User: The target is a DUF1488 family protein from Duganella: MEQEHGVRNVNKSAFGDFIDFDLRVVDSWRQCRISGTALVMLGSPAKVSGLKAFELYEARIGQIAASLSTTRAGGGRLAIISSDI

The starting antibody Fv, numbered sequentially along each chain, is: VH: EVQLQESGPSLVKPSQTLSLTCSVTGDSISNRFWSWIRKFPGNKLEYMGYIYGADSTFYHPSLKSRISITRDTSKNQYYLQLNSVTTEDTATYYCARTVYGYWGQGTSVTVSS VL: DIVLTQSPATLSVTPGDSVSLSCRASQSVYNVLHWYQQKSHESPRLLIKYATTLVSGIPSRFSGSGSGTDFTLSINSVETEDFGMYFCQQLIFDPETFGGGTKLEIK

This is the structural model for those sequences.
């Protein structure tokens, strides 16, 4: 059965170079963020960044976030950094 | 289900301004990239530009002096304004979210005296 | 601008034939290339995303291959509903650009 990776509320973070978003997890939404360096790595070698990179790779970001959410339980915002790529 | 629909005039006189509306349902237009694309007679497609947020825009360099893309989040609509049109602007105009392949049905615009 | 050159411009086939449509980019667009079908009086229909990924609901007779500058859309056993225009699109560089299209028509 295919797992849905719903993503919403995509915004530049007030802090650093992160992009914030929410991830659909079963019956709820998990707050997440992805670093600018992780976004550049996802697009490598294309060197896209920022909200454009998020737009292009949203499905892959959702998959990574979903995978990490199963091992990083907690109330805090799930951060995806370059080492997670 | 995200749906897009274009609306506006089908006939515009040369030198006038073409104004089109894209109405979006099924998702908020906030925090997403929304595009305008046109198809000329002869099946040539041209990417015109996008809007993201309130004031982040990109316009095709050949159109930059004449084009404006704006939005109204309270109506969940975004808009194309193309100034000083000529017969070469005769085309079918589409609003789209291209990363996901979501396109409106298109609206045919003829520029003619 | 990135130029996408599609060939052939027109491809005349009989239903049941298998065909390949070419899209070549003037510089690498990596895998960020979509394939569309457009029938008369309809909006474009996304068939293949990111060069090789079949879109949900699209028949499995469609497939995509390639990366960088050389891309192919293949249709195994063309059906009557497949006749129409096919476009490639690169989305990684602004402005996004489209190929000139291939018309698939009945022989």
């Amino acid at each position: 059965m295919e797992q849905e990776h719903g993503v919403r509320n995509v915004n530049k973070s007030a802090f650093g170079d992160f992009i914030d978003f929410d991830l659909r997890v079963v019956d709820s939404w998990r707050q997440c963020r992805i670093s600018g360096t992780a976004l550049v790595m996802l697009g490598s070698p294309a060197k896209v960044s920022g909200l454009k990179a998020f737009e292009l790779y949203e499905a892959r970001i959702g998959q990574i976030a979903a995978s990490l959410s199963t091992t990083r339980a907690g109330g805090g915002r799930l951060a995806i950094i370059s080492s997670d790529i | 289900e995200v749906q897009l629909q274009e609306s506006g005039p089908s006939l515009v006189k040369p030198s006038q301004t073409l104004s089109l509306t894209c109405s979006v349902t099924g998702d908020s237009i906030s925090n997403r990239f929304w595009s305008w694309i046109r198809k000329f007679p002869g099946n040539k497609l041209e990417y015109m530009g996008y809007i993201y947020g309130a004031d982040s825009t990109f316009y095709h360099p050949s159109l930059k002096s004449r084009i404006s893309i704006t939005r109204d989040t309270s109506k969940n609509q975004y808009y194309l304004q193309l100034n000083s049109v000529t017969t070469e602007d005769t085309a079918t105009y589409y609003c789209a979210r291209t990363v996901y392949g979501y396109w409106g049905q298109g609206t045919s615009v003829t520029v003619s005296s | 601008d990135i130029v996408l050159t599609q060939s052939p411009a027109t491809l005349s086939v009989t239903p049941g034939d298998s065909v390949s449509l070419s899209c070549r980019a003037s510089q690498s667009v990596y895998n960020v290339l979509h394939w569309y079908q457009q029938k008369s009086h309809e909006s474009p229909r996304l068939l293949i995303k990111y060069a090789t990924t079949l879109v949900s609901g699209i028949p499995s007779r469609f497939s995509g291959s390639g990366s960088g500058t050389d891309f192919t859309l293949s249709i195994n056993s063309v059906e009557t509903e497949d006749f129409g225009m096919y476009f490639c699109q690169q989305l990684i560089f602004d402005p996004e650009t489209f190929g000139g299209g291939t018309k698939l028509e009945i022989k």

Reply: All structures and binding changes discussed here are computed predictions, not measurements.

User: True or false: relative to the starting design, VH R97->Y would favor binding to the target.

Reply: False; it is predicted to disfavor binding strongly. VH R97, in CDR-H3, forms salt bridges with target E55 and E58, and the mutant yields no reliable model of the complex. Tyrosine has no positive charge to offer these helix glutamates, which probably explains the loss. The starting design remains the baseline.

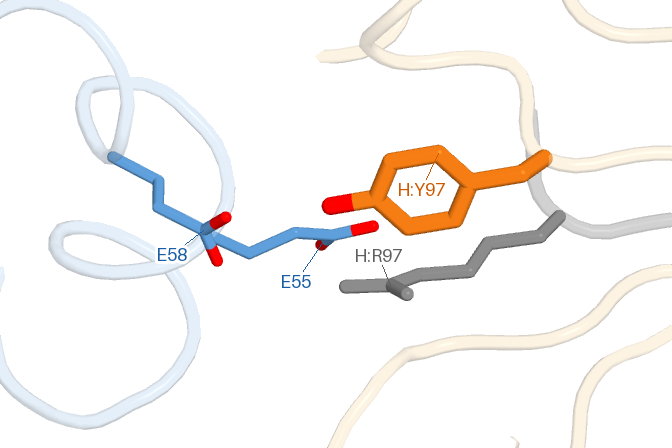
VH R97->Y near target E55 and E58, with the old side chain in gray, the new one in orange and target residues in blue. In every panel, a dashed line is a polar contact in that particular model; the text counts only contacts that most of the models share.

User: Would the VH V99->F mutant hurt the binder's grip on the target?

Reply: Yes, it is expected to weaken binding. VH V99, also in CDR-H3, rests against target E55 and L56. With phenylalanine, the antibody cannot be placed with confidence. The swap keeps the position hydrophobic, so the ring may simply be too large for the space valine fills.

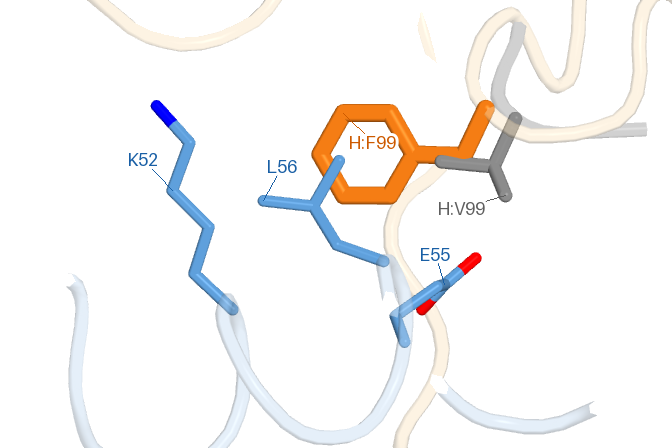
VH V99->F with target K52, E55 and L56.

User: Assess whether VH V99->D damages binding to the target.

Reply: It does; predicted binding suffers badly, and no dependable pose emerges. Aspartate is close to valine in size, but it would bring a negative charge beside target E55 and a polar group against target L56. Repulsion and the cost of burying a charge are plausible reasons it fares worse than phenylalanine.

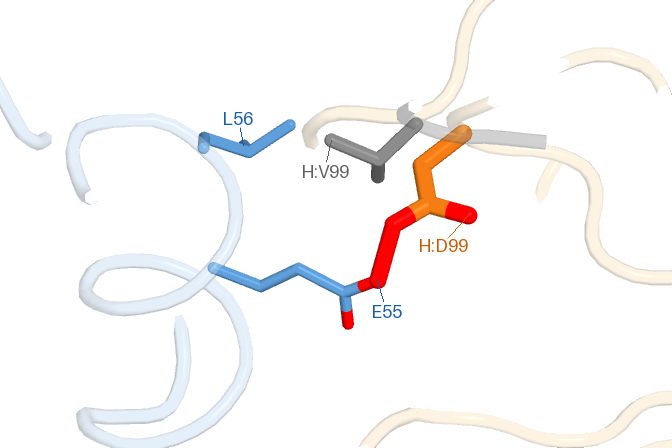
VH V99->D with target E55 and L56.

User: Give me a call on VH V99->P: keep, cut, or indifferent?

Reply: Cut; modelled binding worsens, and the pose is again uncertain. Proline is small and nonpolar, but it restricts the backbone and lacks an amide hydrogen, so it may bend CDR-H3 away from target E55 and L56. Valine stays, apparently suiting this spot in size, polarity and backbone shape.

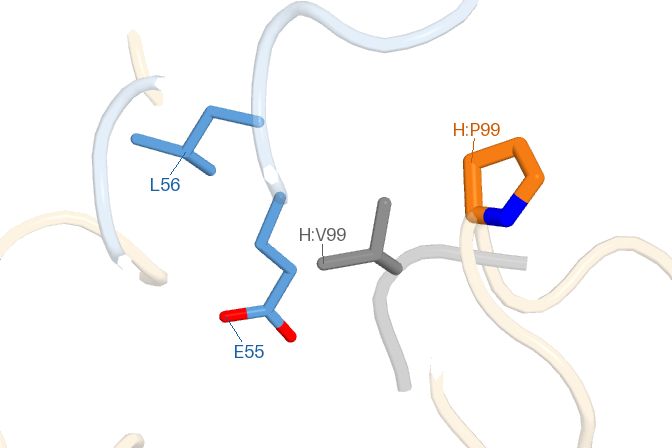
VH V99->P with target E55 and L56.

User: True or false: relative to the baseline, VL F93->Q would favor binding.

Reply: True; predicted binding improves, and this mutant becomes the baseline. Neither phenylalanine nor glutamine at this CDR-L3 position holds a consistent contact with the target. Nearby, VL I92 loses its packing on target A46, and VL E96 loses its salt bridge to target K52. The contacts therefore do not explain the gain.

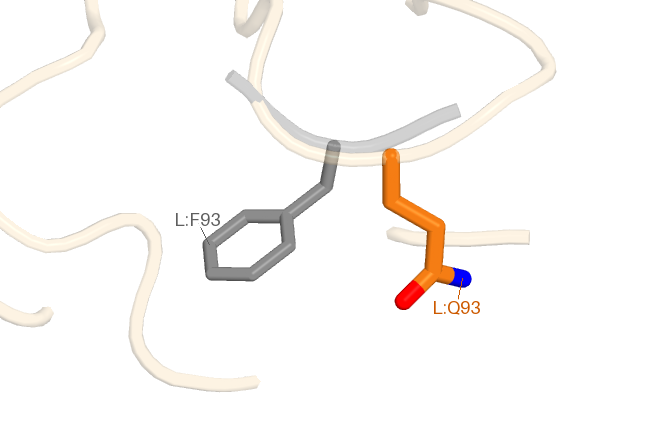
VL F93->Q, with no target residue close enough to be drawn.

User: Would VH I29->K + VL V32->N hurt the binder's grip?

Reply: Yes, the pair is predicted to weaken it sharply, so it is dropped. VH I29, in CDR-H1, has no stable target contact, while VL V32, in CDR-L1, only grazes target A46, L56 and Y57. The mutant has no trustworthy pose. Lysine could unsettle its own loop, or asparagine could be too polar for that largely hydrophobic patch, but the effects cannot be separated.

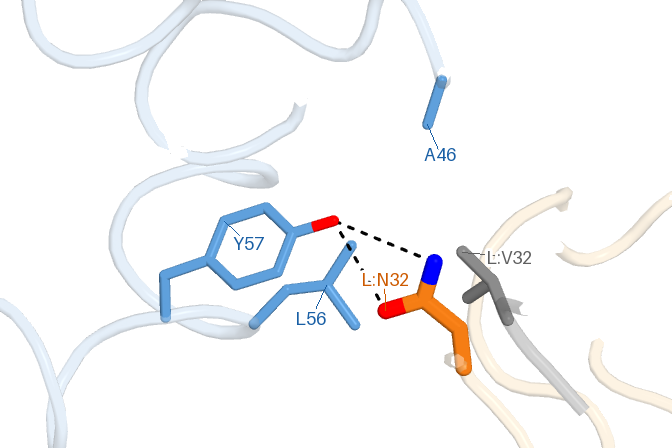
VL V32->N with target A46, L56 and Y57.

User: Assess whether VH Y100->L + VL Y30->N damages binding.

Reply: It doesn't; computed binding improves, and both swaps enter the baseline. In CDR-L1, VL Y30 lies against target P45 and A46. Asparagine still packs on A46 and adds hydrogen bonds to the backbone of target G43 and A46 and to target Y57. A short amide is well suited to pairing with exposed backbone.

In CDR-H3, VH Y100 packs on target E58, whereas leucine makes no lasting contact. VH R97 also loses target E58, and VH V99 loses target L56, while VL I92 regains target A46 and VL E96 regains target K52. The new hydrogen bonds are an appealing explanation, but neither swap is tested alone.

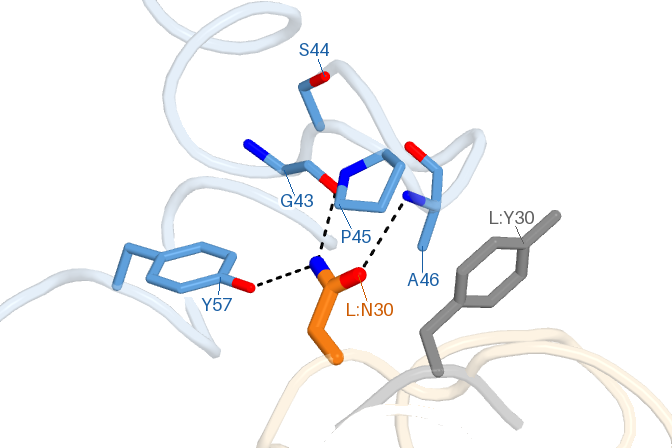
VL Y30->N with target G43, S44, P45, A46 and Y57.

User: Give me a call on VL Y50->M: keep, cut, or indifferent?

Reply: Cut; binding is predicted to worsen. VL Y50, in CDR-L2, hydrogen-bonds to the backbone of target L56. Methionine packs on target Y57 instead, and VL N30 loses its hydrogen bond to that residue. VH F33 gains a backbone hydrogen bond to target E55 and VH V99 recovers target L56, but these seem insufficient to replace the polar contacts that tyrosine supports.

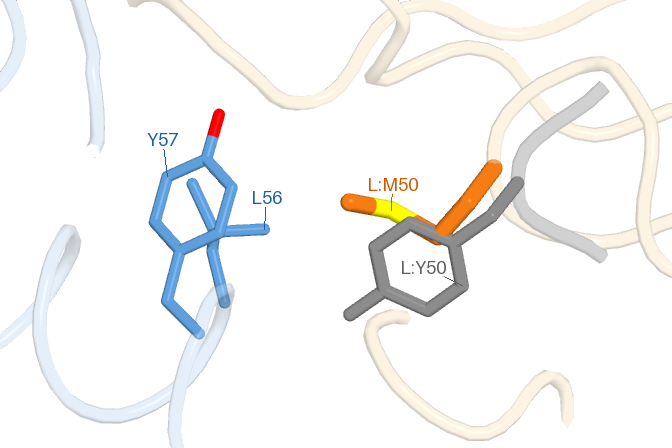
VL Y50->M with target L56 and Y57.

User: True or false: relative to the baseline, VH Y52->K + VL Y50->H would favor binding.

Reply: False; the models strongly disfavor it. VH Y52, in CDR-H2, hydrogen-bonds to the backbone of target V10 and packs on target L51, while VL Y50 bonds to the backbone of target L56. The mutant gives no credible pose. Lysine offers no flat face for L51, and histidine may be too short to reach L56, though either swap could be responsible.

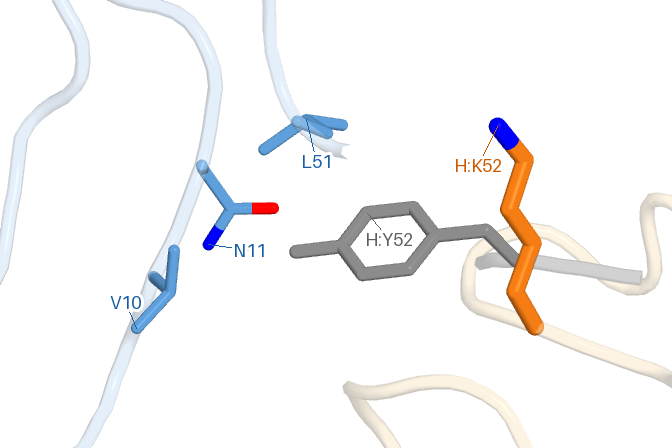
VH Y52->K with target V10, N11 and L51.

User: Would VH N31->G + VH Y52->R hurt the binder's grip?

Reply: No, predicted binding holds about steady, and the baseline is unchanged. VH N31, in CDR-H1, only brushes target N9, V10 and N11, and glycine makes no regular contact. Arginine reproduces tyrosine's hydrogen bond to the target V10 backbone and its packing on target L51. Its flat, hydrogen-bonding guanidinium may stand in for the ring, suggesting that positive charge is tolerable here.

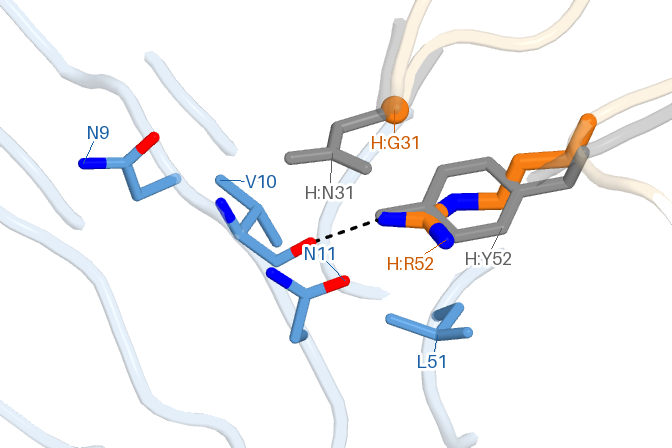
VH N31->G + VH Y52->R with target N9, V10, N11 and L51.

User: Assess whether VH G26->M + VH Y52->W damages binding.

Reply: It doesn't; modelled binding improves, making this the new baseline. VH position 26, in CDR-H1, has no steady target contact with either residue. At VH position 52, tryptophan gives up the hydrogen bond to target V10 but packs on target N11 as well as L51. VH F33 gains a backbone hydrogen bond to target E55, and VH V99 packs on target L56 again. The broader ring plausibly helps, although a contribution from methionine cannot be excluded.

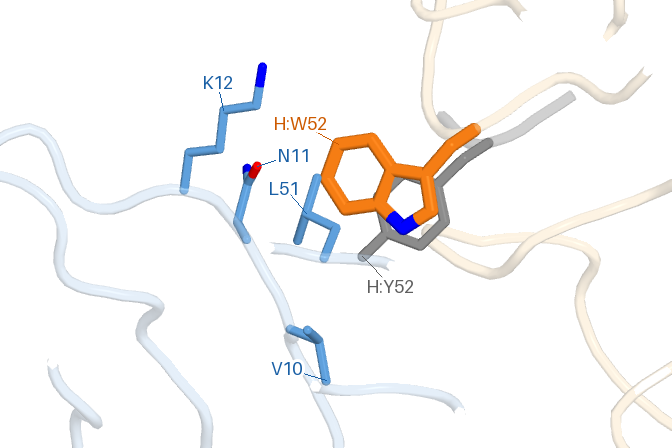
VH Y52->W with target V10, N11, K12 and L51.

User: Give me a call on VH F33->K: keep, cut, or indifferent?

Reply: Cut; predicted binding falls steeply. VH F33, in CDR-H1, lies across target L51, K52 and E55 and makes a backbone hydrogen bond to E55. With lysine, no convincing pose is found. Although it could in principle pair with E55, lysine removes the aromatic surface and brings like charge near target K52, both likely drawbacks.

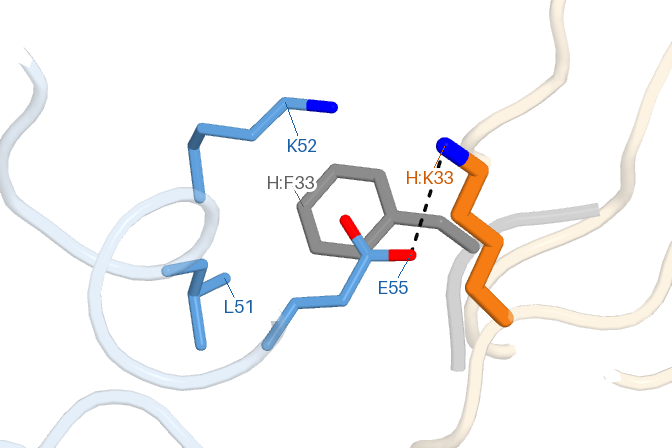
VH F33->K with target L51, K52 and E55.

User: True or false: relative to the baseline, VH W52->Y + VL I92->Y would favor binding.

Reply: False; binding is expected to be much worse. Tyrosine at VH position 52 restores the hydrogen bond to target V10 and keeps target L51, but loses target N11. In CDR-L3, VL I92 packs on target A46 and V48, whereas tyrosine meets target P45. VL L91 picks up target L56 and VL Q93 picks up target K47, yet VL N30 loses its hold on target A46 and Y57. That disruption looks costly, but this pair alone cannot assign the cause.

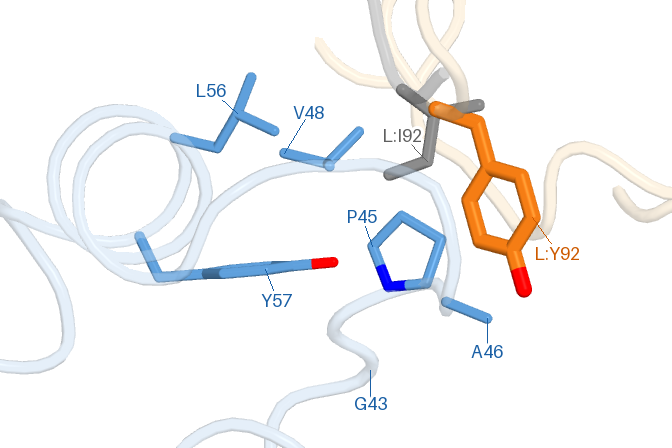
VL I92->Y with target G43, P45, A46, V48, L56 and Y57.

User: Would VL I92->Y on its own hurt the binder's grip?

Reply: Yes, it is predicted to weaken it greatly, even with VH W52 in place. Tyrosine again trades target A46 and V48 for P45, and VL Q93 reaches target K47. VL N30 again loses its packing on target A46 and its hydrogen bonds to A46 and Y57. This swap is thus enough for a large loss, probably because the bulky ring disturbs how the neighboring asparagine meets the target loop.

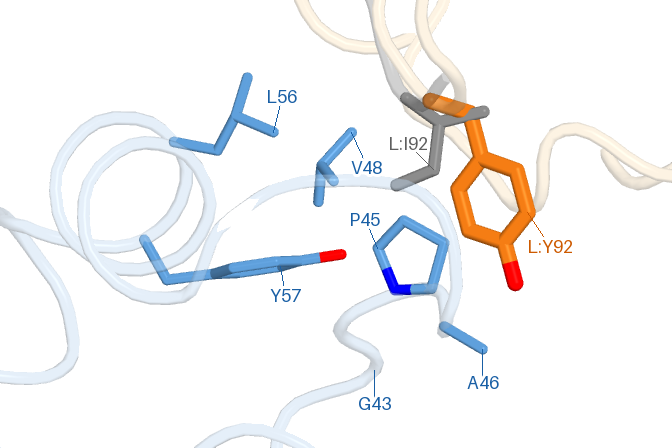
VL I92->Y with target G43, P45, A46, V48, L56 and Y57.

User: Assess whether VL Y50->M + VL I92->Y damages binding.

Reply: It does; computed binding suffers, though less than with VL I92->Y alone, and the baseline stands. Methionine replaces the hydrogen bond to target L56 with packing on L56 and Y57. VL Y92 contacts target P45, K47 and V48, and VH V99 gains target K52. However, VL N30 still loses target A46, and VH R32 loses its hydrogen bond to the target V7 backbone. Methionine may let the interface accommodate the ring somewhat better, without making up for those losses.

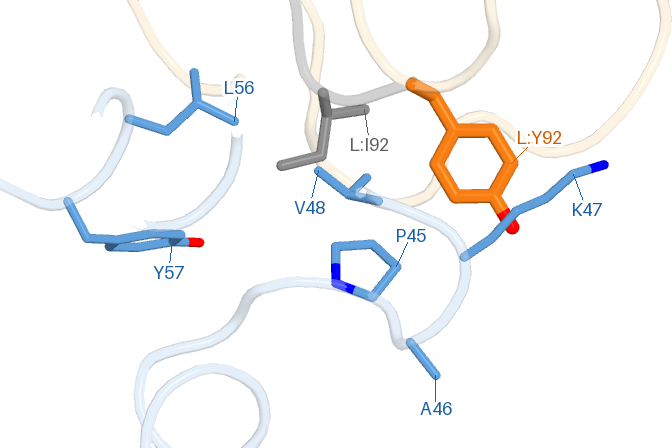
VL I92->Y with target P45, A46, K47, V48, L56 and Y57.

User: Give me a call on VH Y50->T + VH R97->K: keep, cut, or indifferent?

Reply: Cut; predicted binding worsens greatly. VH Y50, in CDR-H2, only skims target K52, and threonine has no steady contact. VH K97 preserves the salt bridge to target E55. Even so, VH F33 loses its backbone hydrogen bond to E55, and VH W52 comes away from target N11 and L51. Either original residue may help position these aromatics, so keeping the charge is not sufficient in this pair.

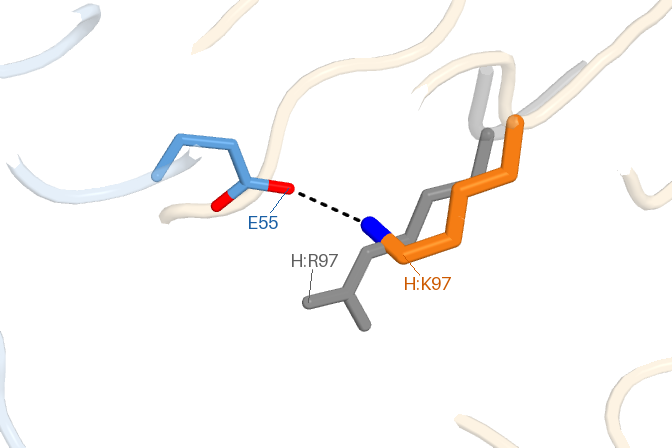
VH R97->K with target E55.

User: Which design comes out best overall?

Reply: The design carrying VH G26->M + VH Y52->W + VH Y100->L + VL Y30->N + VL F93->Q has far better predicted binding than the start, with a confidently modelled interface. Its sequence is: VH: EVQLQESGPSLVKPSQTLSLTCSVTMDSISNRFWSWIRKFPGNKLEYMGYIWGADSTFYHPSLKSRISITRDTSKNQYYLQLNSVTTEDTATYYCARTVLGYWGQGTSVTVSS VL: DIVLTQSPATLSVTPGDSVSLSCRASQSVNNVLHWYQQKSHESPRLLIKYATTLVSGIPSRFSGSGSGTDFTLSINSVETEDFGMYFCQQLIQDPETFGGGTKLEIK

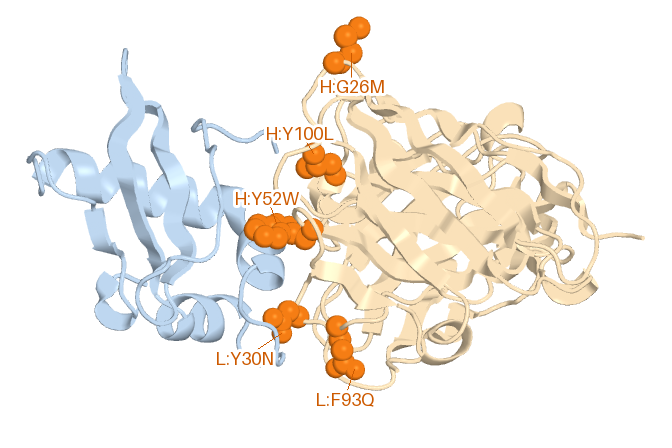
The whole final complex, with the target in pale blue, the binder in pale orange and side chains that differ from the start as orange spheres.

User: What does this target want from a binder?

Reply: The predictions favor nonpolar packing on the target's L51 to L56 stretch, with complementary charges around it. VH F33 supplies an aromatic face, VH V99 a compact hydrophobe, and VL V32 further packing on target L56. VH position 52 appears to suit a flat side chain against target L51, with tryptophan in the best design. VH R97 and R32 pair with target E55 and E58, respectively, while VL D94 and E96, never varied, pair with target K52.

The models also favor hydrogen bonds to the target backbone: VL N30 to G43 and A46, VL Y50 to L56, VH N31 to V10 and VH R32 to V7. VL I92 provides modest, branched packing on target A46 and V48.

They disfavor tyrosine at VH 97 or VL 92, lysine at VH 33, methionine at VL 50, and a large ring, negative charge or proline at VH 99. Added packing is not predicted to pay off where it costs VL N30 its hydrogen bonds.